# Side-chain swaps in a minibinder for a Vibrio glycosyl transferase family protein

The target is a glycosyl transferase family protein from Vibrio.

Target sequence: MKLIRFFFDKLGLLIEKKKYSASLEKGIIHPKELLYRSTFKRKIILEADMNDGWALERFSLSEDTLHPFVLALQAYERNKNKQDALDLMRKYYSQVQPRNLSEWFGIKGNVNTNKTHPSIGIFPWDDLDVEQKAVHVRECAIHDSVTNSKKKIDLNHGWRNFGPISEELLQLEVERLIKVYESIKYNGYVRNFDNDGDIGAFVLINGDEWKWCVDWGGQHRIAALRALGYQKVKIKVWKIIYKDDYKFWPNVLNGFYSYTDANSIFENYFSNGSKFKEWSEVIENEK

Starting binder sequence: MRKKLGGIYEIILTEEEFEEVLEKLKELAEERGIDFEEYLEKLPESARFVKWEGEVYIFIPPYLEVNNLFFDAIKEYFGLDEEEFEKMARR

In silico complex, binder last:
């Protein structure tokens, strides 16, 4: 068995470089668990239909989108008026203020999800547990603000996904959004043109159907592309999630999510859009 | 217009079967002018291989073209046409 021995010497080296605890390895019930605890180093670039996309964790990019960044850009474009975008975003942040993760994802919830701050945004299929994800999001918020505004703005100011949000962060988010929109409008979409890189996404597979969601980096860019009417977009896929694997998803297996809630989060991506009634009613009343 | 995205294949082989597939892979690489050791070194970057309880579990995306040589090795070793291979690889 000379070739198999040589092969697994290479595979063993790759396993040793992965960041998961030895205690998690002791708990492995089936090898498929490892599929979800890491990503493949080789990523695929897919051309994806914008109408099958999701962003800001909860908003469909379909033609009838309620994605607040897209709507803000549409408001801006009507009169080239930054204040119109600010006013729409301020309304969004005043109307959508989930108290916990259960409210943000629209699930029944349990003690774990009811006590978890919605900014953590942990998915059933994330390879981080809730504490690791909280650290990660806190670090990302600071890194994002320093990179894009030269200011250190932490989660005490809010998080871009929902309210409440400080006036300072609101101004910076809207300015960034318009800047990205104008750059794409006049220069075209160039995947390596600016500092944001590719739009990263995860893909969800439900039988013969698939949907995609922007995971990190690219939230402003994807909203701009939708507002400019792009029908297709290239996405870098770093994780693929299968509905039938739900009991192997790390945050189901570790007991953070119930099976019912985890499946509900997954199935929302195959629904007909956002379920934020308070926000949809605001948009309907403006027309 | 919806493009169908194939799932990740799950292939389960005995260690003996996996050794034979690797031997076939070496033959195919040589026939096609592909550096076998270089291909083998890169393969774990596009697939997951786990030895567990005497078997080798292979989680390997069909949508990554680099994996096609590996699929050809399996098909040739087992004498499978494409339909038979997809039945073996799908869950």
């Amino acid at each position: 068995m000379k070739l198999i021995r040589f092969f697994f010497d290479k595979l063993g080296l790759l396993i040793e470089k992965k960041k998961y605890s030895a205690s998690l390895e002791k708990g492995i019930i089936h090898p498929k668990e490892l599929l979800y605890r890491s990503t493949f180093k080789r990523k695929i670039i897919l051309e994806a239909d914008m109408n099958d996309g999701w962003a800001l964790e909860r908003f469909s990019l379909s033609e009838d989108t309620l994605h607040p960044f897209v709507l803000a850009l549409q408001a801006y474009e009507r009169n080239k008026n930054k204040q119109d975008a600010l006013d729409l975003m301020r309304k969004y942040y005043s109307q959508v203020q989930p108290r916990n993760l259960s409210e943000w994802f629209g699930i029944k919830g349990n003690v774990n999800t009811n006590k978890t701050h919605p900014s953590i945004g942990i998915f059933p299929w994330d390879d981080l547990d809730v504490e690791q994800k909280a650290v990660h999001v806190r670090e990302c918020a600071i890194h994002d603000s320093v990179t894009n505004s030269k200011k250190k703005i932490d989660l005490n100011h809010g998080w871009r996904n929902f309210g409440p949000i400080s006036e300072e962060l609101l101004q910076l988010e809207v300015e960034r959004l318009i800047k990205v929109y104008e750059s794409i409008k006049y220069n075209g979409y160039v995947r390596n043109f600016d500092n944001d890189g590719d739009i990263g996404a995860f893909v969800l597979i439900n039988g013969d159907e698939w949907k995609w969601c922007v995971d990190w980096g690219g939230q402003h860019r994807i909203a701009a592309l939708r507002a400019l009417g792009y029908q297709k977009v290239k996405i870098k896929v770093w994780k693929i999630i299968y509905k039938d694997d739900y009991k192997f998803w790390p945050n189901v297996l570790n007991g953070f999510y119930s099976y019912t809630d985890a499946n509900s989060i997954f199935e929302n991506y195959f629904s007909n859009g956002s379920k934020f009634k308070e926000w949809s009613e605001v948009i309907e009343n403006e027309k | 217009m919806r493009k169908k995205l194939g799932g990740i294949y799950e292939i389960i082989l005995t260690e003996e079967e996996f050794e034979e597939v690797l031997e076939k892979l070496k033959e195919l690489a040589e026939e096609r002018g592909i550096d076998f050791e270089e291909y083998l070194e890169k393969l774990p970057e596009s697939a997951r291989f786990v030895k567990w309880e005497g078997e080798v579990y292979i989680f390997i995306p069909p949508y990554l073209e680099v994996n096609n040589l590996f699929f050809d090795a399996i098909k040739e070793y087992f004498g499978l046409d494409e339909e038979e291979f997809e039945k073996m690889a799908r869950r």

All structures and effects on binding described here are computed by a structure prediction model, and none is measured in a laboratory.

## The binder's strands and first helix

Variant 1. What happens with valine in place of Phe49 and glutamate in place of Phe59, on the binder's second and third strands?

Result: Predicted affinity decreases, and the starting design remains the incumbent. Neither design is placed reliably on the target, so contacts cannot explain the loss.

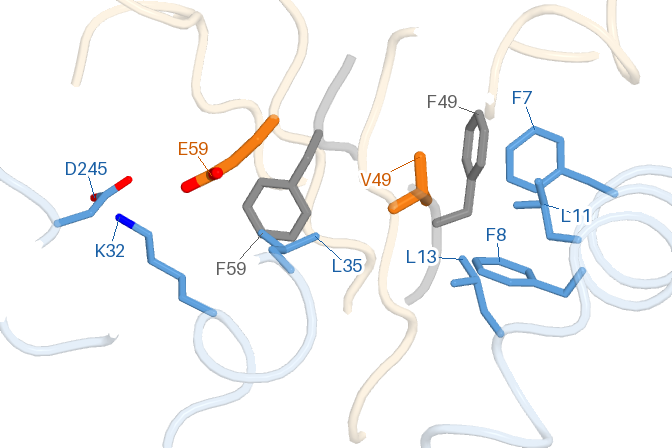
The swaps to Val49 and Glu59, with old side chains in gray, new ones in orange, and target residues, including Phe7, Lys32 and Leu35, in blue. Throughout, dashed lines are the polar contacts of just the one model drawn; the text counts only contacts that most of the models share.

Variant 2. How does the binder fare with asparagine in place of Arg2, in its opening loop, and valine in place of Lys51, on the second strand?

Result: The pair is predicted to diminish binding and is dropped. Both swaps remove a positive charge, but with the binding geometry still uncertain, the cause is unknown.

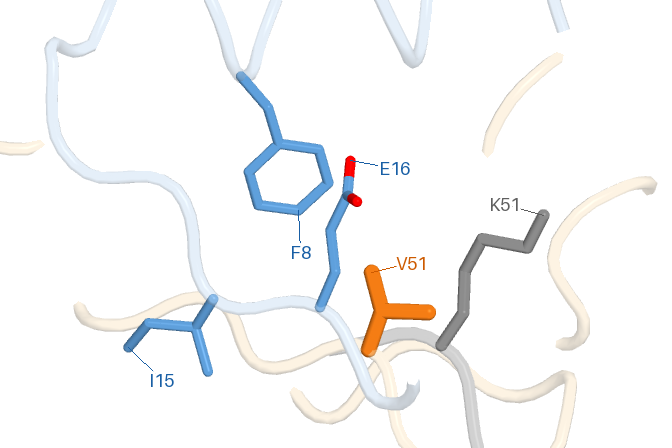
Valine in place of Lys51, with target Phe8, Ile15 and Glu16.

Variant 3. What follows from isoleucine in place of Phe18, in the first helix, and arginine in place of Trp52, on the second strand?

Result: Predicted affinity decreases, so the incumbent stays. Losing aromatic rings may remove useful nonpolar surface, though there is no dependable model of the complex to check this against.

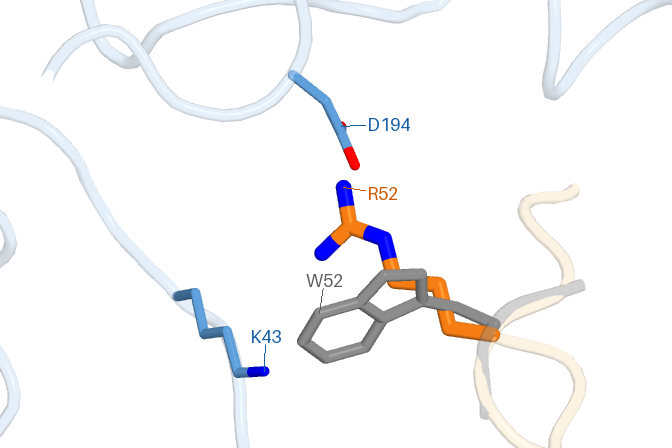
Arginine in place of Trp52, with the old binder laid onto the new pose and target Lys43 and Asp194 drawn.

Variant 4. What is the effect of valine in place of Glu19, in the first helix, and leucine in place of Arg48, on the second strand?

Result: Predicted affinity increases greatly, and this variant becomes the incumbent, carrying both swaps forward. The binder now takes a well-defined position, with Leu48 resting against target Leu34 and Leu35 while Val19 just grazes target Ile4. A medium-sized aliphatic side chain plausibly suits those leucines better than a long, charged arginine. The contacts point toward position 48, but the paired swaps prevent a firm assignment of credit.

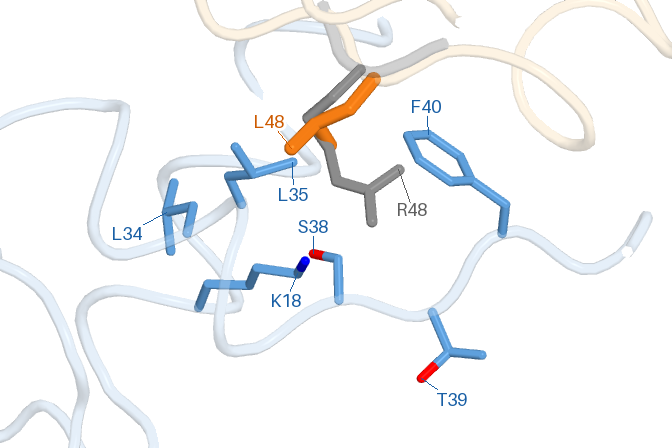
Leucine in place of Arg48, with target residues including Leu34, Leu35 and Phe40.

## The binder's helices and neighbouring strand positions

Variant 5. Does anything change with lysine in place of Glu23, in the first helix, and glutamine in place of Glu45, in the second?

Result: Predicted affinity holds about level, and the incumbent is kept. Gln45 gives up the salt bridge to target Lys41 but still lies against it and keeps their backbone-to-backbone hydrogen bond. Glu23 touches target Ile4, whereas Lys23 only brushes target Leu3. Elsewhere, binder Arg2 pairs with target Asp52 but also nears the like charge of target Lys211. The Lys41 salt bridge seems dispensable, unless other shifts offset its loss.

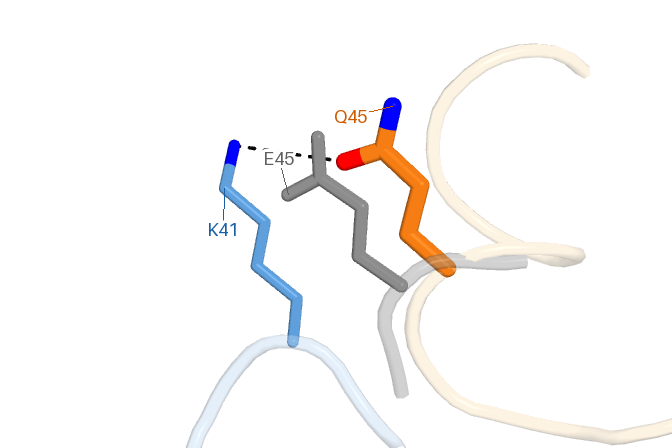
Glutamine in place of Glu45, with target Lys41.

Variant 6. What about asparagine in place of Glu15, in the first helix, with isoleucine in place of Leu40, in the second?

Result: There is little change in predicted binding, and neither swap is adopted. Position 15 meets target Phe8 with either side chain. Ile40 retains leucine's contact with target Phe7 but loses target Leu3. Binder Val19 gains target Phe8, while binder Phe49 parts from target Phe7. This nonpolar patch appears to tolerate modest reshaping.

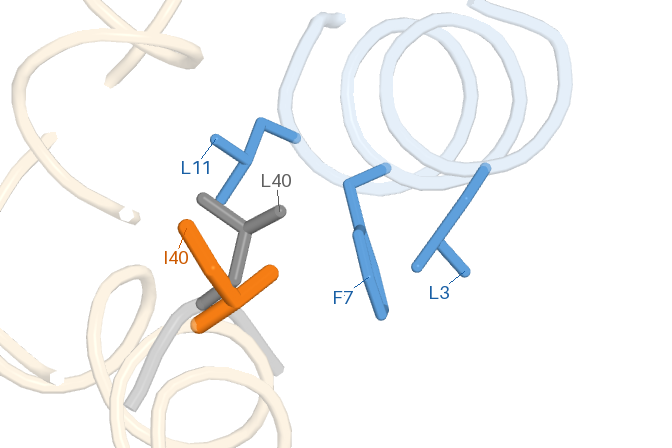
Isoleucine in place of Leu40, with target Leu3, Phe7 and Leu11.

Variant 7. How does the design respond to lysine in place of both Ser46, in the second helix, and Leu48, on the second strand?

Result: These swaps are predicted to diminish binding sharply, leaving the incumbent in place. In the incumbent, Ser46 skims target Phe40 and Leu48 sits against target Leu34 and Leu35; the variant has no reliable placement. Lysine, like the earlier arginine, probably brings an unwelcome charge to those leucines, although Lys46 may share the blame.

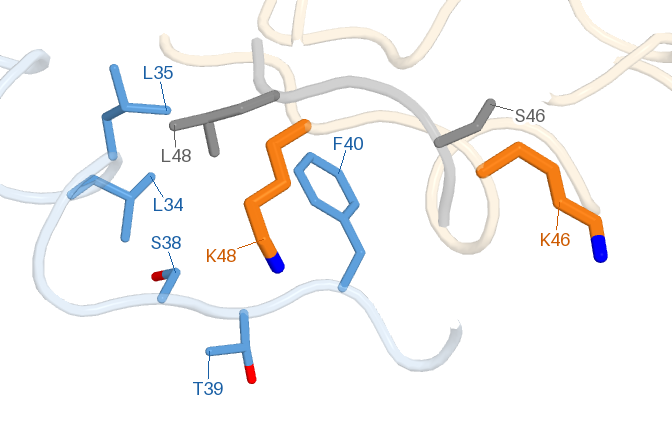
Lysine in place of Ser46 and Leu48, with target residues including Leu34, Leu35 and Phe40.

Variant 8. What comes of tryptophan in place of Glu10, on the first strand, and valine in place of Glu45, in the second helix?

Result: Predicted affinity decreases steeply, and the variant is set aside. The incumbent's Glu10 and Glu45 form salt bridges with target Lys32 and Lys41, respectively. Neither new side chain can do so, and the binder's position becomes uncertain. Since glutamine is tolerated at 45, lost charge there is an unlikely sole cause. The bulky, uncharged Trp10 may be responsible, or the beta-branched valine may disturb the helix and its backbone hydrogen bond to target Lys41.

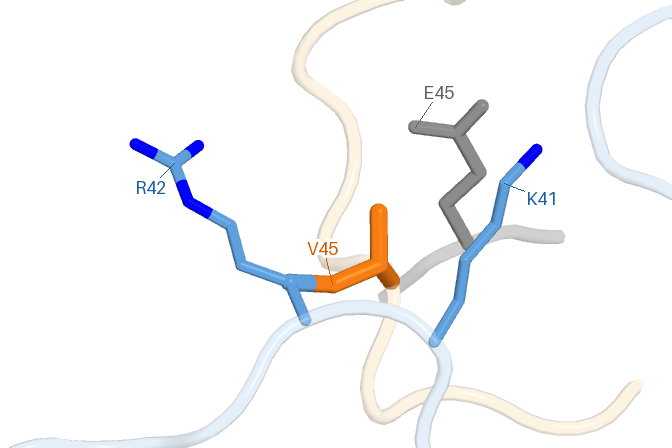
Valine in place of Glu45, with target Lys41 and Arg42.

Variant 9. What do tyrosine in place of Glu15, in the first helix, and phenylalanine in place of Leu48, on the second strand, do together?

Result: A large decrease in predicted affinity follows, so the incumbent stands. Its Glu15 touches target Phe8 and its Leu48 touches target Leu34 and Leu35, but the variant's contacts cannot be assigned with confidence. Phenylalanine is nonpolar, so position 48 may need leucine's size and shape as well as its chemistry. An effect of Tyr15 cannot be excluded.

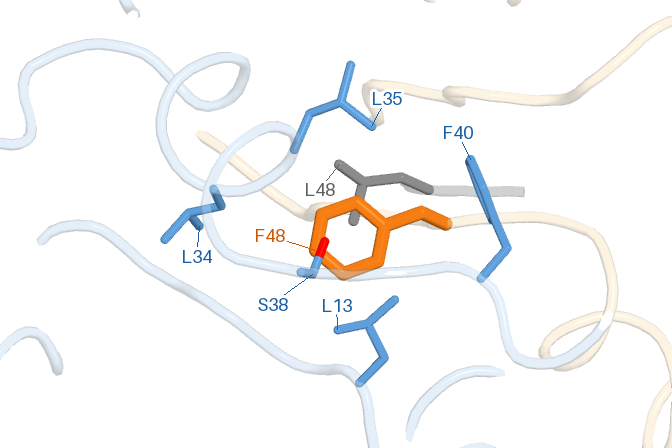
Phenylalanine in place of Leu48, with target residues including Leu34, Leu35 and Phe40.

## Around target Leu35 and Tyr242

Variant 10. What is the outcome with leucine in place of Ile8, in a binder loop, and tyrosine in place of Phe36, in the second helix?

Result: The combination is predicted to diminish binding and is not kept. Leu8 preserves the contact with target Phe40 and the backbone hydrogen bond to target Tyr242, but trades target Ile240 for packing against Leu35 and Tyr242. Phe36 lies against target Leu3 and Ile4, whereas Tyr36 finds no lasting partner. The added hydroxyl may suit that greasy patch poorly, or the altered branching at position 8 may fit less well.

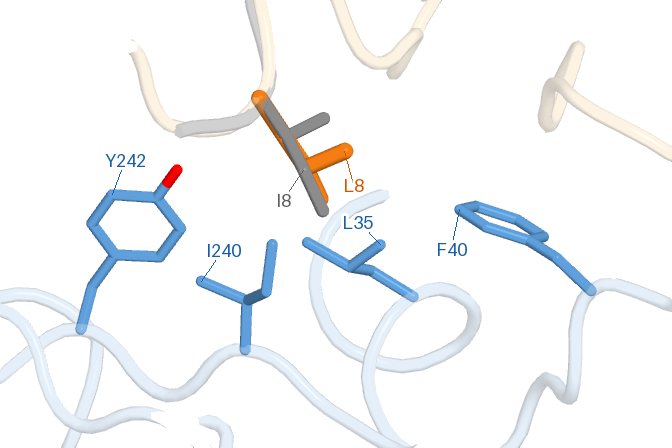
Leucine in place of Ile8, with target Leu35, Phe40, Ile240 and Tyr242.

Variant 11. How do isoleucine in place of Phe59, on the third strand, and glutamine in place of Arg91, the binder's last residue, affect the design?

Result: Predicted affinity decreases, and the incumbent is unchanged. Phe59 spans target Pro31, Lys32 and Leu35, but the smaller isoleucine misses Leu35. Arg91, though close to the like charge of target Lys32, leans on target Tyr242 and forms a salt bridge with target Asp245; Gln91 makes no persistent contact. Binder Glu10 also loses its salt bridge to target Lys32. Reduced packing and lost charge pairing could both contribute.

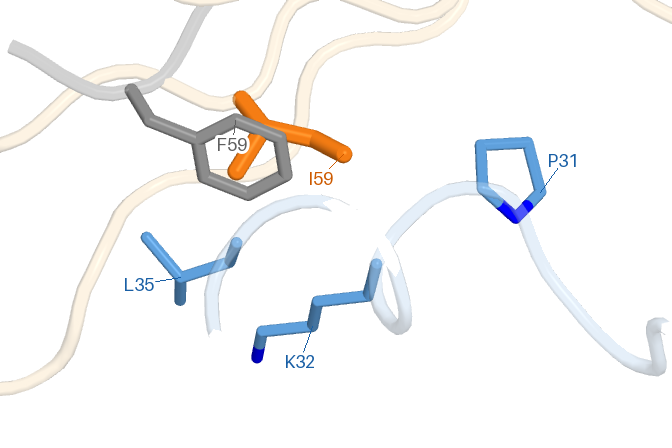
Isoleucine in place of Phe59, with target Pro31, Lys32 and Leu35.

## Along the target's N-terminal helix

Variant 12. What happens with isoleucine in place of Pro44, in the binder's second helix, and tryptophan in place of Tyr57, on its third strand?

Result: The swaps are predicted to boost binding, and both pass into the new incumbent. Pro44 reaches only target Phe7, whereas Ile44 also meets target Lys10, Leu11 and Leu14. Trp57 covers target His30 and Pro31, as tyrosine does. The binder's first helix gains contact with target Ile4 while giving up some with Phe8 and Leu11. Broader nonpolar packing by Ile44 is a plausible explanation, though its effect is not separated from that of Trp57.

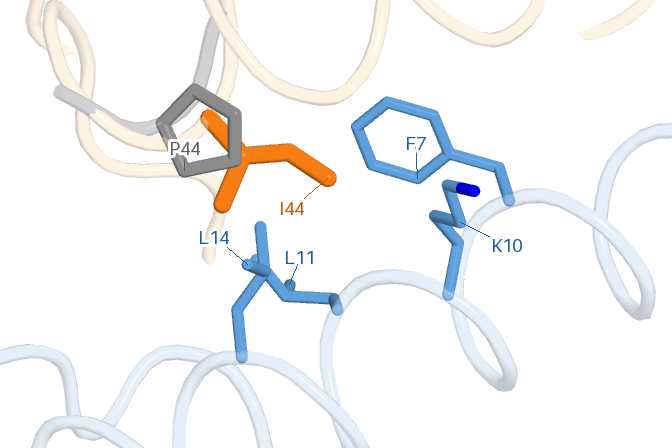
Isoleucine in place of Pro44, with target Phe7, Lys10, Leu11 and Leu14.

Variant 13. What follows from glutamate in place of Val19, in the first helix, and aspartate in place of Glu41, in the second?

Result: Predicted affinity is essentially unchanged, so the incumbent keeps Val19 and Glu41. Valine touches target Ile4, while glutamate hydrogen-bonds to the backbone of target Leu3 and Ile4 and rests against Leu3. Asp41 maintains the packing and salt bridge with target Lys10. That the original Glu19 can return at no evident cost supports the inference that Leu48 matters more in variant 4.

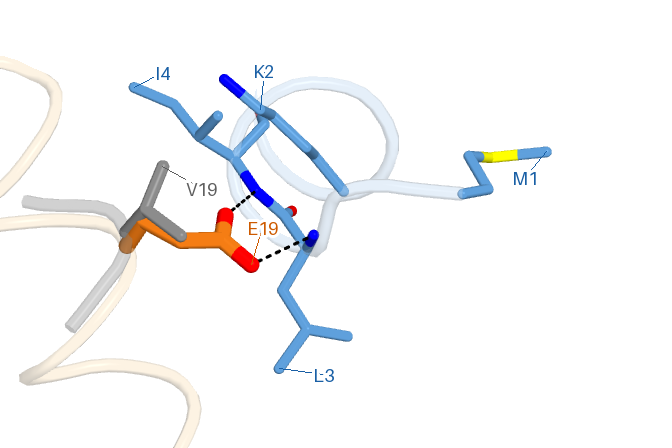
Glutamate in place of Val19, with target Met1, Lys2, Leu3 and Ile4.

## The binder's termini

Variant 14. How does the binder fare with histidine in place of Arg2 and valine in place of Arg91, at opposite ends of its chain?

Result: Predicted affinity decreases greatly, and neither swap is retained. Arg2 has no stable partner in the incumbent, while His2 touches and hydrogen-bonds to target Asp52 and Trp210. Val91, however, loses arginine's contact with target Tyr242 and its salt bridge to target Asp245. Both variants that replace Arg91 fare worse, which suggests that it matters, although neither changes it alone. New contacts, such as those of His2, do not guarantee a better design.

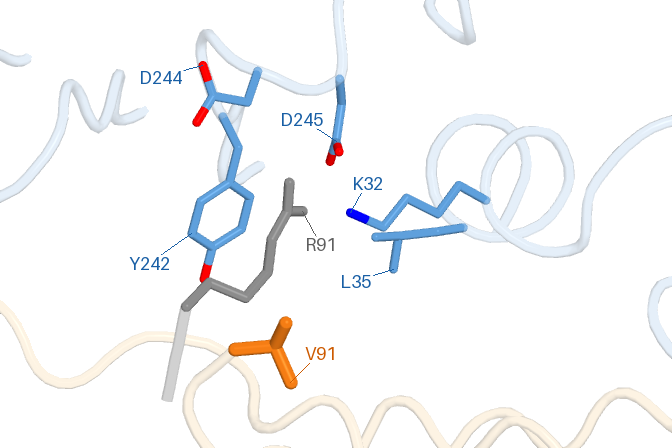
Valine in place of Arg91, with target residues including Lys32, Tyr242 and Asp245.

## The whole interface

The best design is variant 12, which carries Val19, Ile44, Leu48 and Trp57. It has a confidently modelled interface and far higher predicted affinity than the start.

Final binder sequence: MRKKLGGIYEIILTEEEFVEVLEKLKELAEERGIDFEEYLEKLIESALFVKWEGEVWIFIPPYLEVNNLFFDAIKEYFGLDEEEFEKMARR

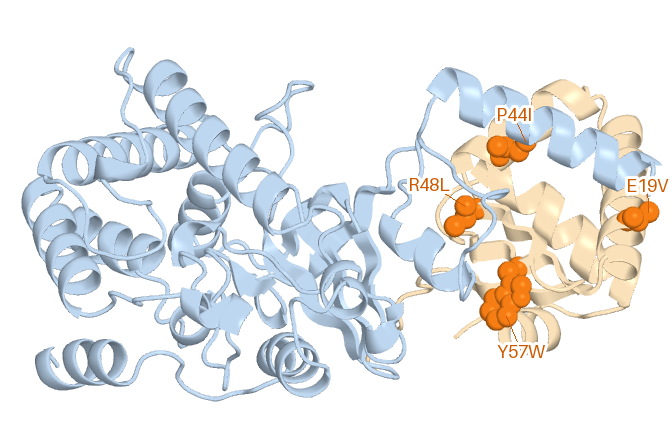
The final complex, with the target in pale blue, the binder in pale orange and the side chains that differ from the start as orange spheres.

The predictions favor well-fitted nonpolar side chains against the target's helices, though the paired swaps make each residue's role an inference. Binder Leu48 and the aromatic Phe59 cover the target patch formed by Pro31, Leu34 and Leu35, with binder Trp52 and Trp57 beside target His30 and Pro31. Along the target helix from Leu3 to Leu14, the favored binder offers aliphatic Ile44, leucine or isoleucine at 40, and the rings of Phe18, Phe36 and Phe49. Binder Ile8 fits against target Phe40 and Ile240.

Around this core, the predictions favor complementary charges: binder Arg91 with target Asp245, binder Glu10 with target Lys32, and either acidic residue at 41 with target Lys10. Position 19 accepts valine or glutamate, and position 45 glutamate or glutamine. The changes to avoid, each part of a variant with lower predicted affinity, include a positive charge or an aromatic ring at 48, tryptophan at 10, valine at 45, leucine at 8, tyrosine at 36, and the loss of Phe59 or Arg91.